# An antibody Fv at the glutamate and strand surface of a DUF1659 protein

A glutamate projects from one strand of the target, a DUF1659 domain-containing protein from Schleiferilactobacillus, into a cluster of tyrosine, arginine and lysine side chains on the starting antibody Fv. All structures here are models, and every effect on binding comes from calculation rather than experiment.

Target sequence: MNKVWLSSSIAFTLENESYKDGELTRRFQNIAEDATPEDIQAVGNALKALHAGDVIADTILTTQSHIG

Starting Fv: VH: EVQLVQSGAEVKKPGESLKISCKGSGYSFTYSSTGWVRQMPGKGLEWMGIIYTLNLDTRYSPSFQGQVTISADKSITTAYLQWSSLKASDTAMYYCARGDPRLRHALDHWGQGTLVTVSS VL: DIVMTQTPLSSPVTLGQPASISCRSSQSLLRSDGSTLLYWLQQRPGQPPRLLIYEVSKRFSGVPDRFSGSGAGTDFTLKISRVEAEDVGVYYCMQKTKGLYTFGGGTKVEIK

The two are predicted to dock like this:
């Protein structure tokens, strides 16, 4: 029985008083199968640098695989 | 099972520093958050701040901004609350609680509390 | 900051009778995505708080069905349909609408 990776995506929830409802979700498709928590953290840190005061409250990695 | 175990009670004098700890287990510490809540004797609950563990980002209540430091060490699944100079008015019970990302960081599991007594 | 006001301050109740606790916010807790991040906590004497209700009306795991939450906008209610001895304690509402938490002042439920 094989597990075959199909796709991954991530969503970051950014908190900032300037956003509507205090938060903004940014989504990214086509994430590499072998993306590590460290890789994801680095992307989050880059996103924070674009807007003063942003905080990463939540990060969701979604992975789909076929089971054969 | 989710557990948060806090460091023991502290008796301190004004002006001393203090760092108390909250060790989490039974969940993904890295993808969760840890909030800190103060309860002064006979009083209600006050939110102090939260740390989002993946990026080690913190947010503070305006009342506590600049008054305390929240931090975490992912390698030992432990969050910290720290004062550089305690005041008698810091005498209180301090709770940590896990922010559950599946519940939009609701504070769903709580530590047993750490009693801090500051008196001269 | 969003201010949360609870009434009553104290609610003496006869065992087996209902209790009702009100929480009012200084501004609407309705978010643009339709969610309302309003929570209820219980703190029994000498114990840490525990989560009862999240998102206005959803019972947290292990919470008895005698606890129910309702409300919208600025007005919210926690009901205990039949108070038991173990329900003695202080109940807090809490909100996280704009990423910062605030608590209500608490309501003490006690047996008379």
């Amino acid at each position: 029985m094989n597990k075959v990776w199909l796709s991954s995506s991530i969503a970051f929830t950014l908190e900032n008083e300037s956003y509507k409802d205090g938060e903004l979700t940014r989504r990214f498709q086509n994430i590499a199968e072998d993306a590590t928590p460290e890789d994801i953290q680095a992307v989050g840190n880059a996103l924070k640098a674009l807007h003063a005061g942003d905080v990463i409250a939540d990060t969701i990695l979604t992975t789909q695989s076929h089971i054969g | 099972e989710v557990q948060l175990v806090q460091s023991g009670a502290e008796v301190k004098k004004p002006g001393e520093s203090l760092k108390i700890s909250c060790k989490g287990s039974g969940y993904s510490f890295t993808y969760s958050s840890t909030g800190w809540v103060r309860q002064m004797p006979g009083k209600g609950l006050e939110w102090m701040g939260i740390i989002y563990t993946l990026n080690l980002d913190t947010r503070y209540s305006p009342s506590f901004q600049g008054q305390v430091t929240i931090s975490a060490d992912k390698s030992i699944t432990t969050a910290y609350l720290q004062w550089s100079s305690l005041k008698a008015s810091d005498t209180a019970m301090y709770y940590c609680a896990r922010g559950d990302p599946r519940l939009r960081h609701a504070l769903d599991h709580w530590g047993q509390g750490t009693l801090v007594t500051v008196s001269s | 900051d969003i201010v949360m006001t609870q009434t009553p301050l104290s609610s003496p109740v006869t065992l087996g009778q209902p209790a009702s606790i009100s929480c009012r916010s200084s501004q609407s807790l309705l978010r643009s995505d339709g969610s309302t991040l309003l929570y209820w906590l219980q703190q029994r004497p000498g114990q840490p708080p525990r989560l009862l209700i999240y998102e206005v009306s959803k019972r947290f795991s292990g919470v008895p069905d005698r606890f129910s939450g309702s409300g919208a906008g600025t007005d919210f209610t926690l009901k205990i349909s039949r108070v038991e001895a173990e329900d003695v304690g202080v109940y807090y509402c809490m909100q996280k609408t704009k990423g910062l938490y605030t608590f209500g002042g608490g309501t003490k439920v006690e047996i008379k």

Antibody residues are marked HC (heavy chain) or LC (light chain), and unmarked residues belong to the target. Numbering is sequential along each chain, not by an antibody scheme.

The glutamate, Glu15, accepts a hydrogen bond from HC Tyr52 and forms salt bridges with HC Arg59 and LC Lys96. CDR-H2 also covers the Val55–Thr59 strand and reaches helical Gln41 and Lys48, while CDR-L1 meets Lys20, Asp21 and Glu23. Each variant is built on and compared with the working design, the best one so far.

## CDR-H2 and the Val55–Thr59 strand

HC Tyr52Ile/Asp57Trp is predicted to bind far worse than the starting Fv, and the complex cannot be modelled reliably. Isoleucine cannot reproduce the tyrosine's hydrogen bond to Glu15, and tryptophan lacks the charge that pairs HC Asp57 with Lys48. Either loss could be responsible.

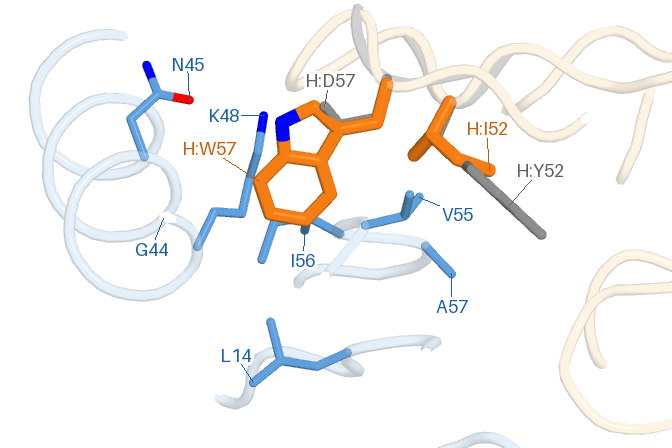
HC Tyr52Ile/Asp57Trp is overlaid on the earlier pose near Lys48, Val55 and Ile56, with old side chains gray, new ones orange and target residues blue. Here and below, any dashes link polar atoms that lie close in one sampled model; the text goes by what most predictions agree on, which may be fewer bonds.

HC Tyr52Gly with LC Gly99Leu is also expected to hurt greatly, and again yields no dependable placement. Glycine removes the ring that lies against Glu15, Val55, Ile56 and Ala57, probably leaving a gap, while leucine adds bulk where LC Gly99 only grazes Glu15.

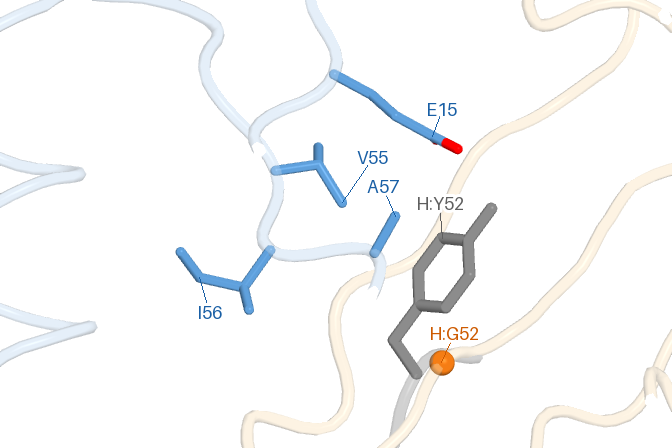
HC Tyr52Gly is shown with Glu15, Val55, Ile56 and Ala57.

With HC Leu54Tyr and LC Leu100Arg, predicted binding is essentially unchanged, and neither is kept. The tyrosine rests against Gln41 but gives up the leucine's backbone hydrogen bond to it and its contact with Thr59. The arginine gains a salt bridge to Glu17, while HC Arg59 loses its packing against Glu15 and Val55. Gains and losses may cancel.

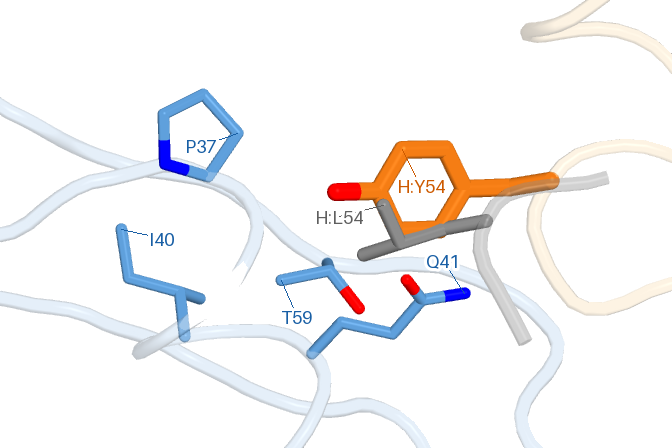
HC Leu54Tyr is shown with Pro37, Ile40, Gln41 and Thr59.

## CDR-L3 and the acidic patch around Glu15

LC Lys96Arg/Thr97Asn is predicted to boost binding and becomes the working design. LC Arg96 retains the salt bridge to Glu15, and LC Asn97, like the threonine, only brushes Asp21. Arginine's broad guanidinium group may pair better with a carboxylate, but the contacts themselves do not explain the gain.

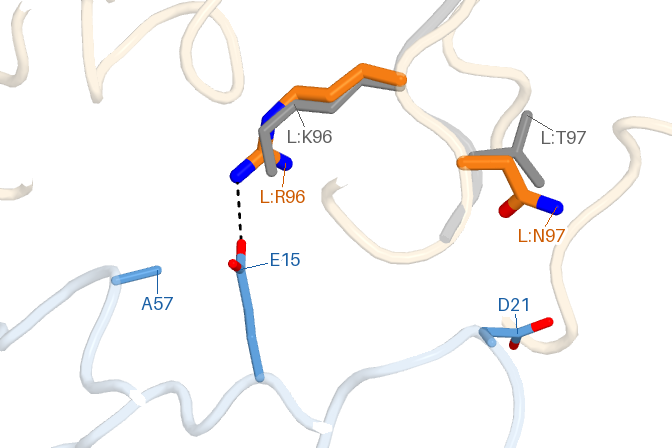
LC Lys96Arg/Thr97Asn appears beside Glu15, Asp21 and Ala57.

HC Asp57Thr with LC Leu100Glu is predicted to be harmful. Threonine keeps the hydrogen bond to the Ile56 backbone but loses the Lys48 salt bridge and the Val55 contact. The new glutamate sits close to the like charge of Glu17, so both mutations plausibly worsen the electrostatic match.

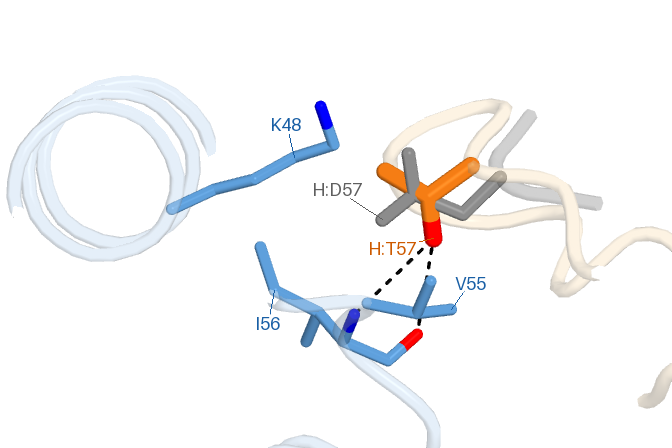
HC Asp57Thr is shown with Lys48, Val55 and Ile56.

For HC Leu54His with LC Arg96His, predicted binding is reduced. LC His96, shorter and largely uncharged, no longer engages Glu15. HC His54 exchanges Gln41 and Thr59 for Ile56 and Asp58, and the hydrogen bonds from HC Asn55 to Asn45 and from HC His105 to the Ala57 backbone disappear. The new contacts apparently fail to compensate.

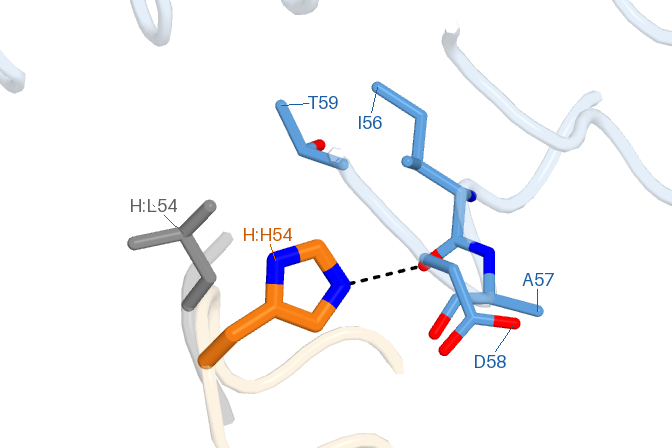
HC Leu54His appears beside the strand from Ile56 to Thr59.

## CDR-H2 and its neighbouring loops

HC Leu54Gln with LC Arg31Tyr is predicted to diminish binding. The polar glutamine loses the backbone hydrogen bond to Gln41 and hardly reaches Thr59. The tyrosine lies against Asp21 and Glu23 but cannot replace the arginine's salt bridge to Glu23. Packing also loosens at HC Asn55, HC Asp57 and HC Arg59, suggesting a wider disturbance of CDR-H2.

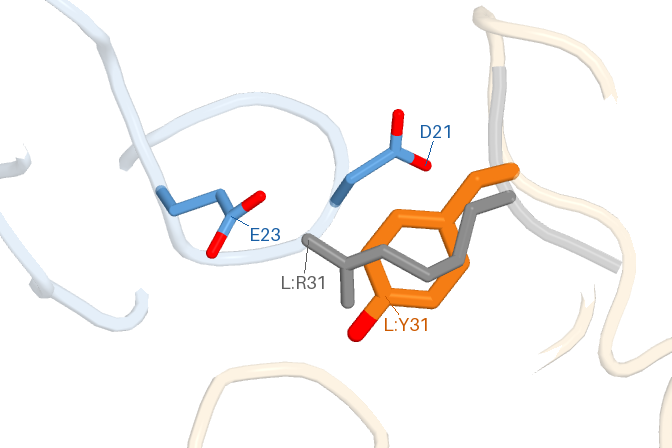
LC Arg31Tyr is shown with Asp21 and Glu23.

HC Tyr52Glu/Leu54Thr is predicted to bind far worse, with no trustworthy arrangement of the complex. In the earlier pose, a carboxylate would replace the hydrogen-bond donor next to Glu15, probably repelling it. Threonine also offers Thr59 less nonpolar surface than leucine does.

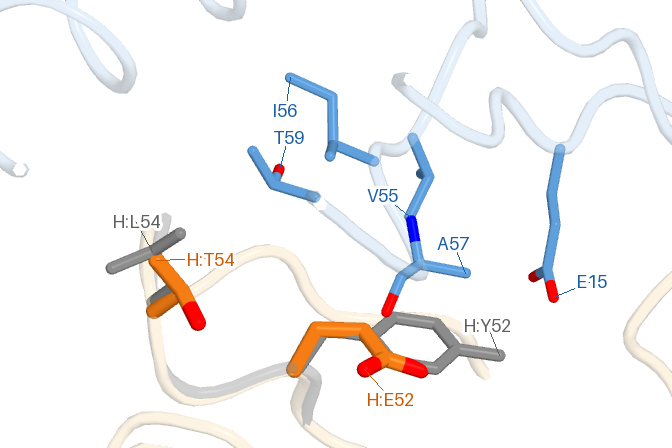
HC Tyr52Glu/Leu54Thr is overlaid on the earlier pose near Glu15, Val55, Ile56 and Thr59.

HC Asn55Gly/Arg102Glu/His105Ser is expected to help and is carried forward. Glycine gives up the asparagine's contacts with Asn45 and Ile56. Serine keeps the histidine's hydrogen bond to Asp58 but not the one to Ala57, and glutamate skims Ile60 where the arginine had no stable partner. Meanwhile HC Tyr31 settles against Ile40 and Thr59, and HC Leu54 against Gln41, although HC Asp57 and HC Arg59 lose some packing. Smaller side chains may let the heavy chain sit closer to the helix, but no single mutation can be credited.

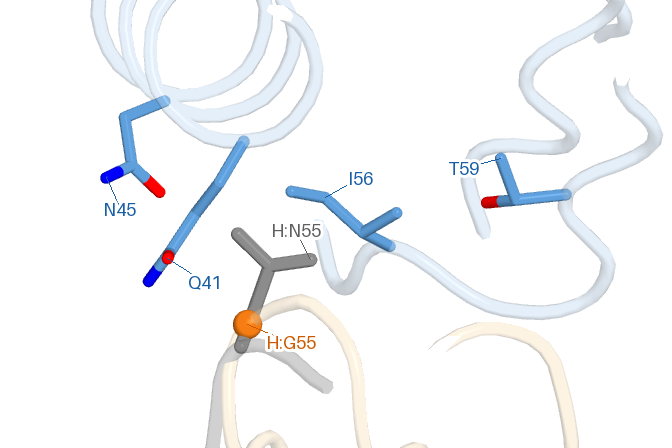
HC Asn55Gly is shown with Gln41, Asn45, Ile56 and Thr59.

HC Tyr52Arg with LC Arg31Tyr is predicted to be harmless but no better, so the working design stands. HC Arg52 forms a salt bridge with Glu15 and still lies along Val55 and Ala57, apparently covering both the polar and nonpolar roles of the tyrosine. Salt bridges from LC position 31 to Glu23 and from HC Arg59 to Glu15 are lost, as are CDR-H2 hydrogen bonds to Gln41 and Ile56. A new backbone hydrogen bond between HC Tyr31 and Thr59, with extra packing by HC Leu54, may offset this.

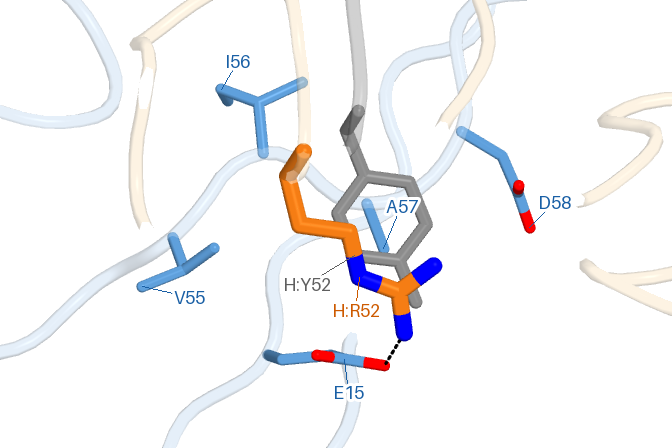
HC Tyr52Arg appears with Glu15 and the strand from Val55 to Asp58.

HC Leu54Ser/Glu102Gly with LC Leu100Arg is predicted to bind worse. Serine seems too small to fill the leucine's place among Phe12, Gln41 and Thr59, and glycine loses the light touch on Ile60. The antibody shifts, and HC Tyr31 leaves Ile40 and Thr59. New salt bridges to Glu17 from LC Arg100 and HC Arg59 do not appear to make up the difference.

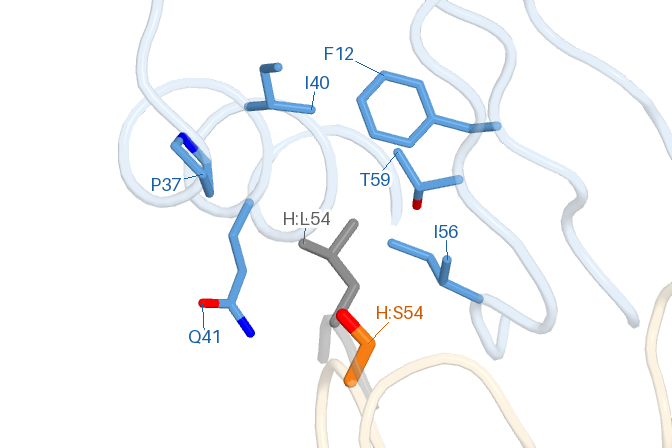
HC Leu54Ser is shown with Phe12, Ile40, Gln41 and Thr59.

For HC Leu54Tyr/Asp57Lys, predicted binding is sharply reduced, and the binding mode becomes uncertain. Lysine puts a positive charge where aspartate paired with Lys48. Because tyrosine at HC position 54 is tolerated in an earlier variant, the charge reversal is the likelier cause, although the surrounding loop has since changed.

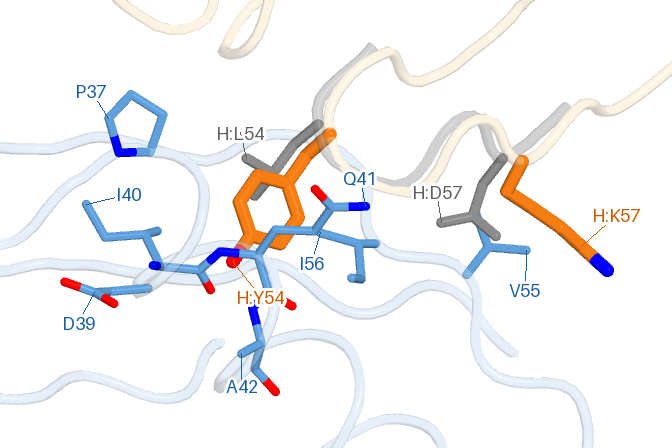
HC Leu54Tyr/Asp57Lys is overlaid on the earlier pose near Ile40, Gln41, Val55 and Ile56.

## The Lys20–Gly22 loop and the helical flank

HC Glu102Gly with LC Ser32Thr is predicted to be very harmful. Threonine preserves the serine's contact with Lys20 and its hydrogen bonds to Asp21, and glycine removes only a marginal approach to Ile60. Elsewhere, HC Leu54 parts from Thr59, and LC Arg96 loses a salt bridge that it makes to Asp58 in the working design. These indirect losses may contribute, but contacts at the mutated sites do not explain so large an effect.

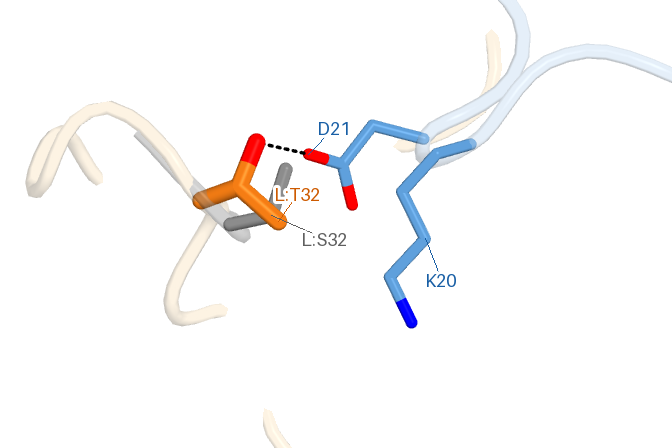
LC Ser32Thr is shown with Lys20 and Asp21.

HC Asp57Trp with LC Lys98Asn is expected to hurt. Tryptophan spreads along the helix from Gln41 to Lys48 and hydrogen-bonds to Asn45, but forfeits the Lys48 salt bridge and the bond to the Ile56 backbone. HC Tyr52 disengages from Glu15, and LC Asn98 retains little of the lysine's contact with Asp21 and Gly22. Broader packing seems a poor substitute for these specific interactions.

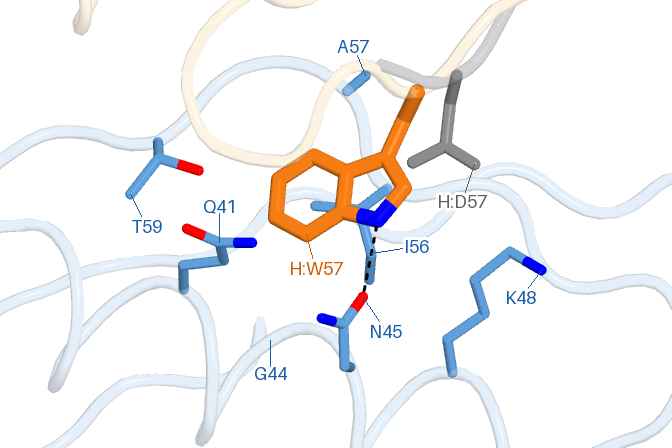
HC Asp57Trp appears beside Gln41, Gly44, Asn45, Lys48 and Ile56.

HC Thr30Pro/Tyr52Leu is predicted to diminish binding severely, and no credible pose emerges. Leucine is hydrophobic but has no donor for Glu15. Proline replaces a threonine that only skirts Pro37, yet it could also distort CDR-H1.

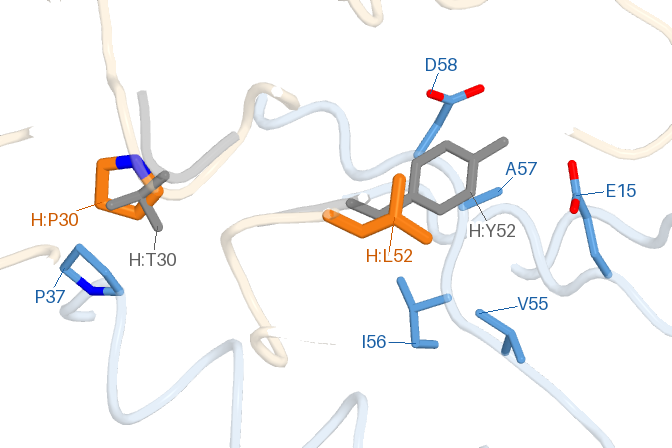
HC Thr30Pro/Tyr52Leu is shown with Glu15, Pro37 and the strand from Val55 to Asp58.

With LC Arg31Ser/Ser32Trp, predicted binding is reduced. LC Ser31 cannot form the arginine's salt bridge to Glu23. LC Trp32 keeps the backbone hydrogen bond to Asp21 but loses the side-chain one, along with the Lys20 contact. This charged stretch probably suits polar partners better than aromatic bulk.

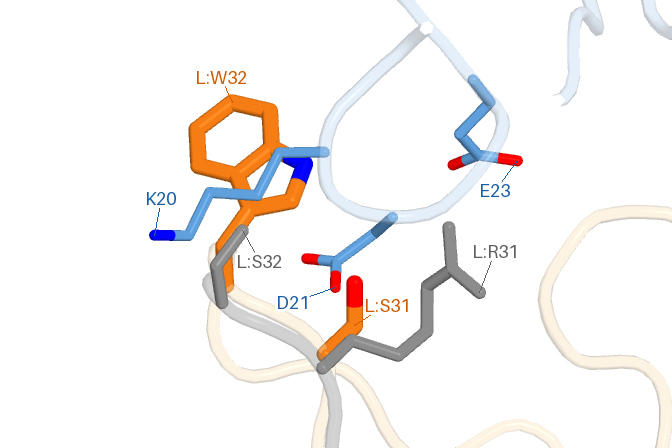
LC Arg31Ser/Ser32Trp appears beside Lys20, Asp21 and Glu23.

HC Arg59His/Glu102Phe with LC Arg31Lys is predicted to bind much worse. Histidine contacts Glu15 through a hydrogen bond in place of a salt bridge, and phenylalanine finds no lasting partner. Lysine still pairs with Glu23 but lacks the arginine's packing against Asp21 and Glu23. These modest losses may add up, though none clearly accounts for the size of the drop.

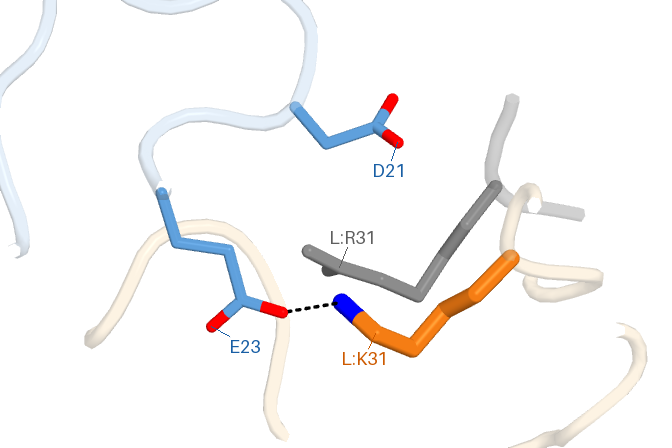
LC Arg31Lys is shown with Asp21 and Glu23.

HC Ser28Asp/Thr53Met is predicted to be helpful and is adopted. Neither position contacts the target consistently, before or after mutation, but HC Asp57 gains packing against Ile56. An indirect effect on loop shape is possible, although the contacts leave the cause open.

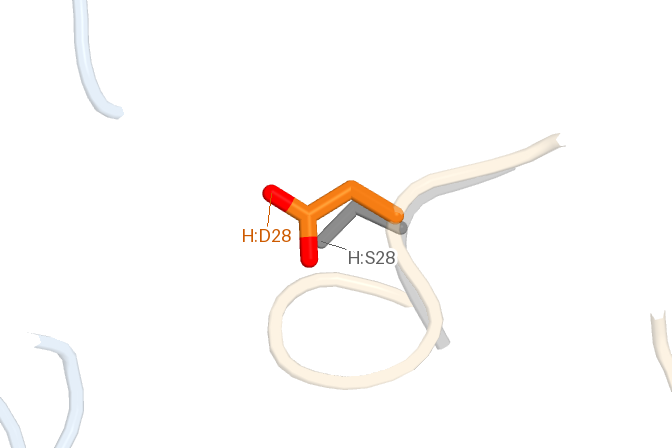
HC Ser28Asp is shown with no target residue near enough to draw.

## The interface as a whole

The best design combines HC Ser28Asp/Thr53Met/Asn55Gly/Arg102Glu/His105Ser with LC Lys96Arg/Thr97Asn. It is predicted to bind far better than the starting Fv, and its interface is modelled with confidence.

Final Fv: VH: EVQLVQSGAEVKKPGESLKISCKGSGYDFTYSSTGWVRQMPGKGLEWMGIIYMLGLDTRYSPSFQGQVTISADKSITTAYLQWSSLKASDTAMYYCARGDPELRSALDHWGQGTLVTVSS VL: DIVMTQTPLSSPVTLGQPASISCRSSQSLLRSDGSTLLYWLQQRPGQPPRLLIYEVSKRFSGVPDRFSGSGAGTDFTLKISRVEAEDVGVYYCMQRNKGLYTFGGGTKVEIK

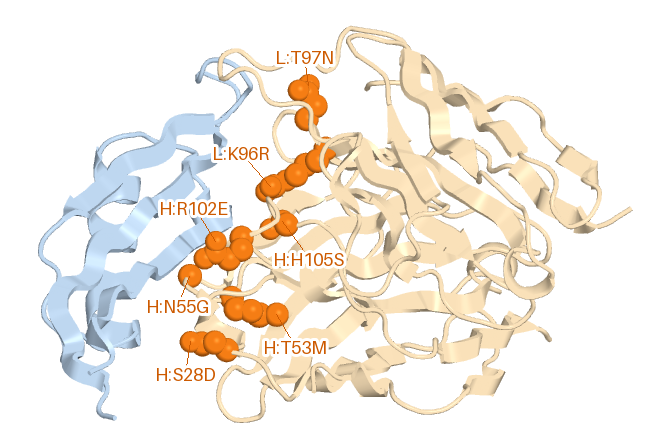
The final complex shows the target in pale blue and the antibody in pale orange, with side chains that differ from the start as orange spheres.

Since every variant carries several mutations, preferences at single positions are inferences. Around Glu15, the predictions favor hydrogen-bond donors and positive charge, supplied by HC Tyr52, HC Arg59 and LC Arg96, the last of which also reaches Asp58. HC position 52 appears to need a long side chain that both bonds to Glu15 and covers Val55 and Ala57, as tyrosine and arginine do.

Between strand and helix, the predictions favor aspartate at HC position 57 for Lys48 and the Ile56 backbone, and a sizeable hydrophobic residue such as leucine at HC position 54, with HC Tyr31 against Ile40 and Thr59. Small residues at HC positions 55 and 105 are favored as a set with HC Glu102. At Asp21 and Glu23, the preferred partners are a small polar LC Ser32 and a cationic LC Arg31, although tyrosine can replace the latter in one combination.

The predictions argue against aliphatic or acidic residues or glycine at HC position 52, small or polar nonaromatic residues or histidine at HC position 54, and loss of the negative charge at HC positions 57 or 102. They also disfavor an acid next to Glu17, and added bulk that displaces an existing salt bridge or hydrogen bond.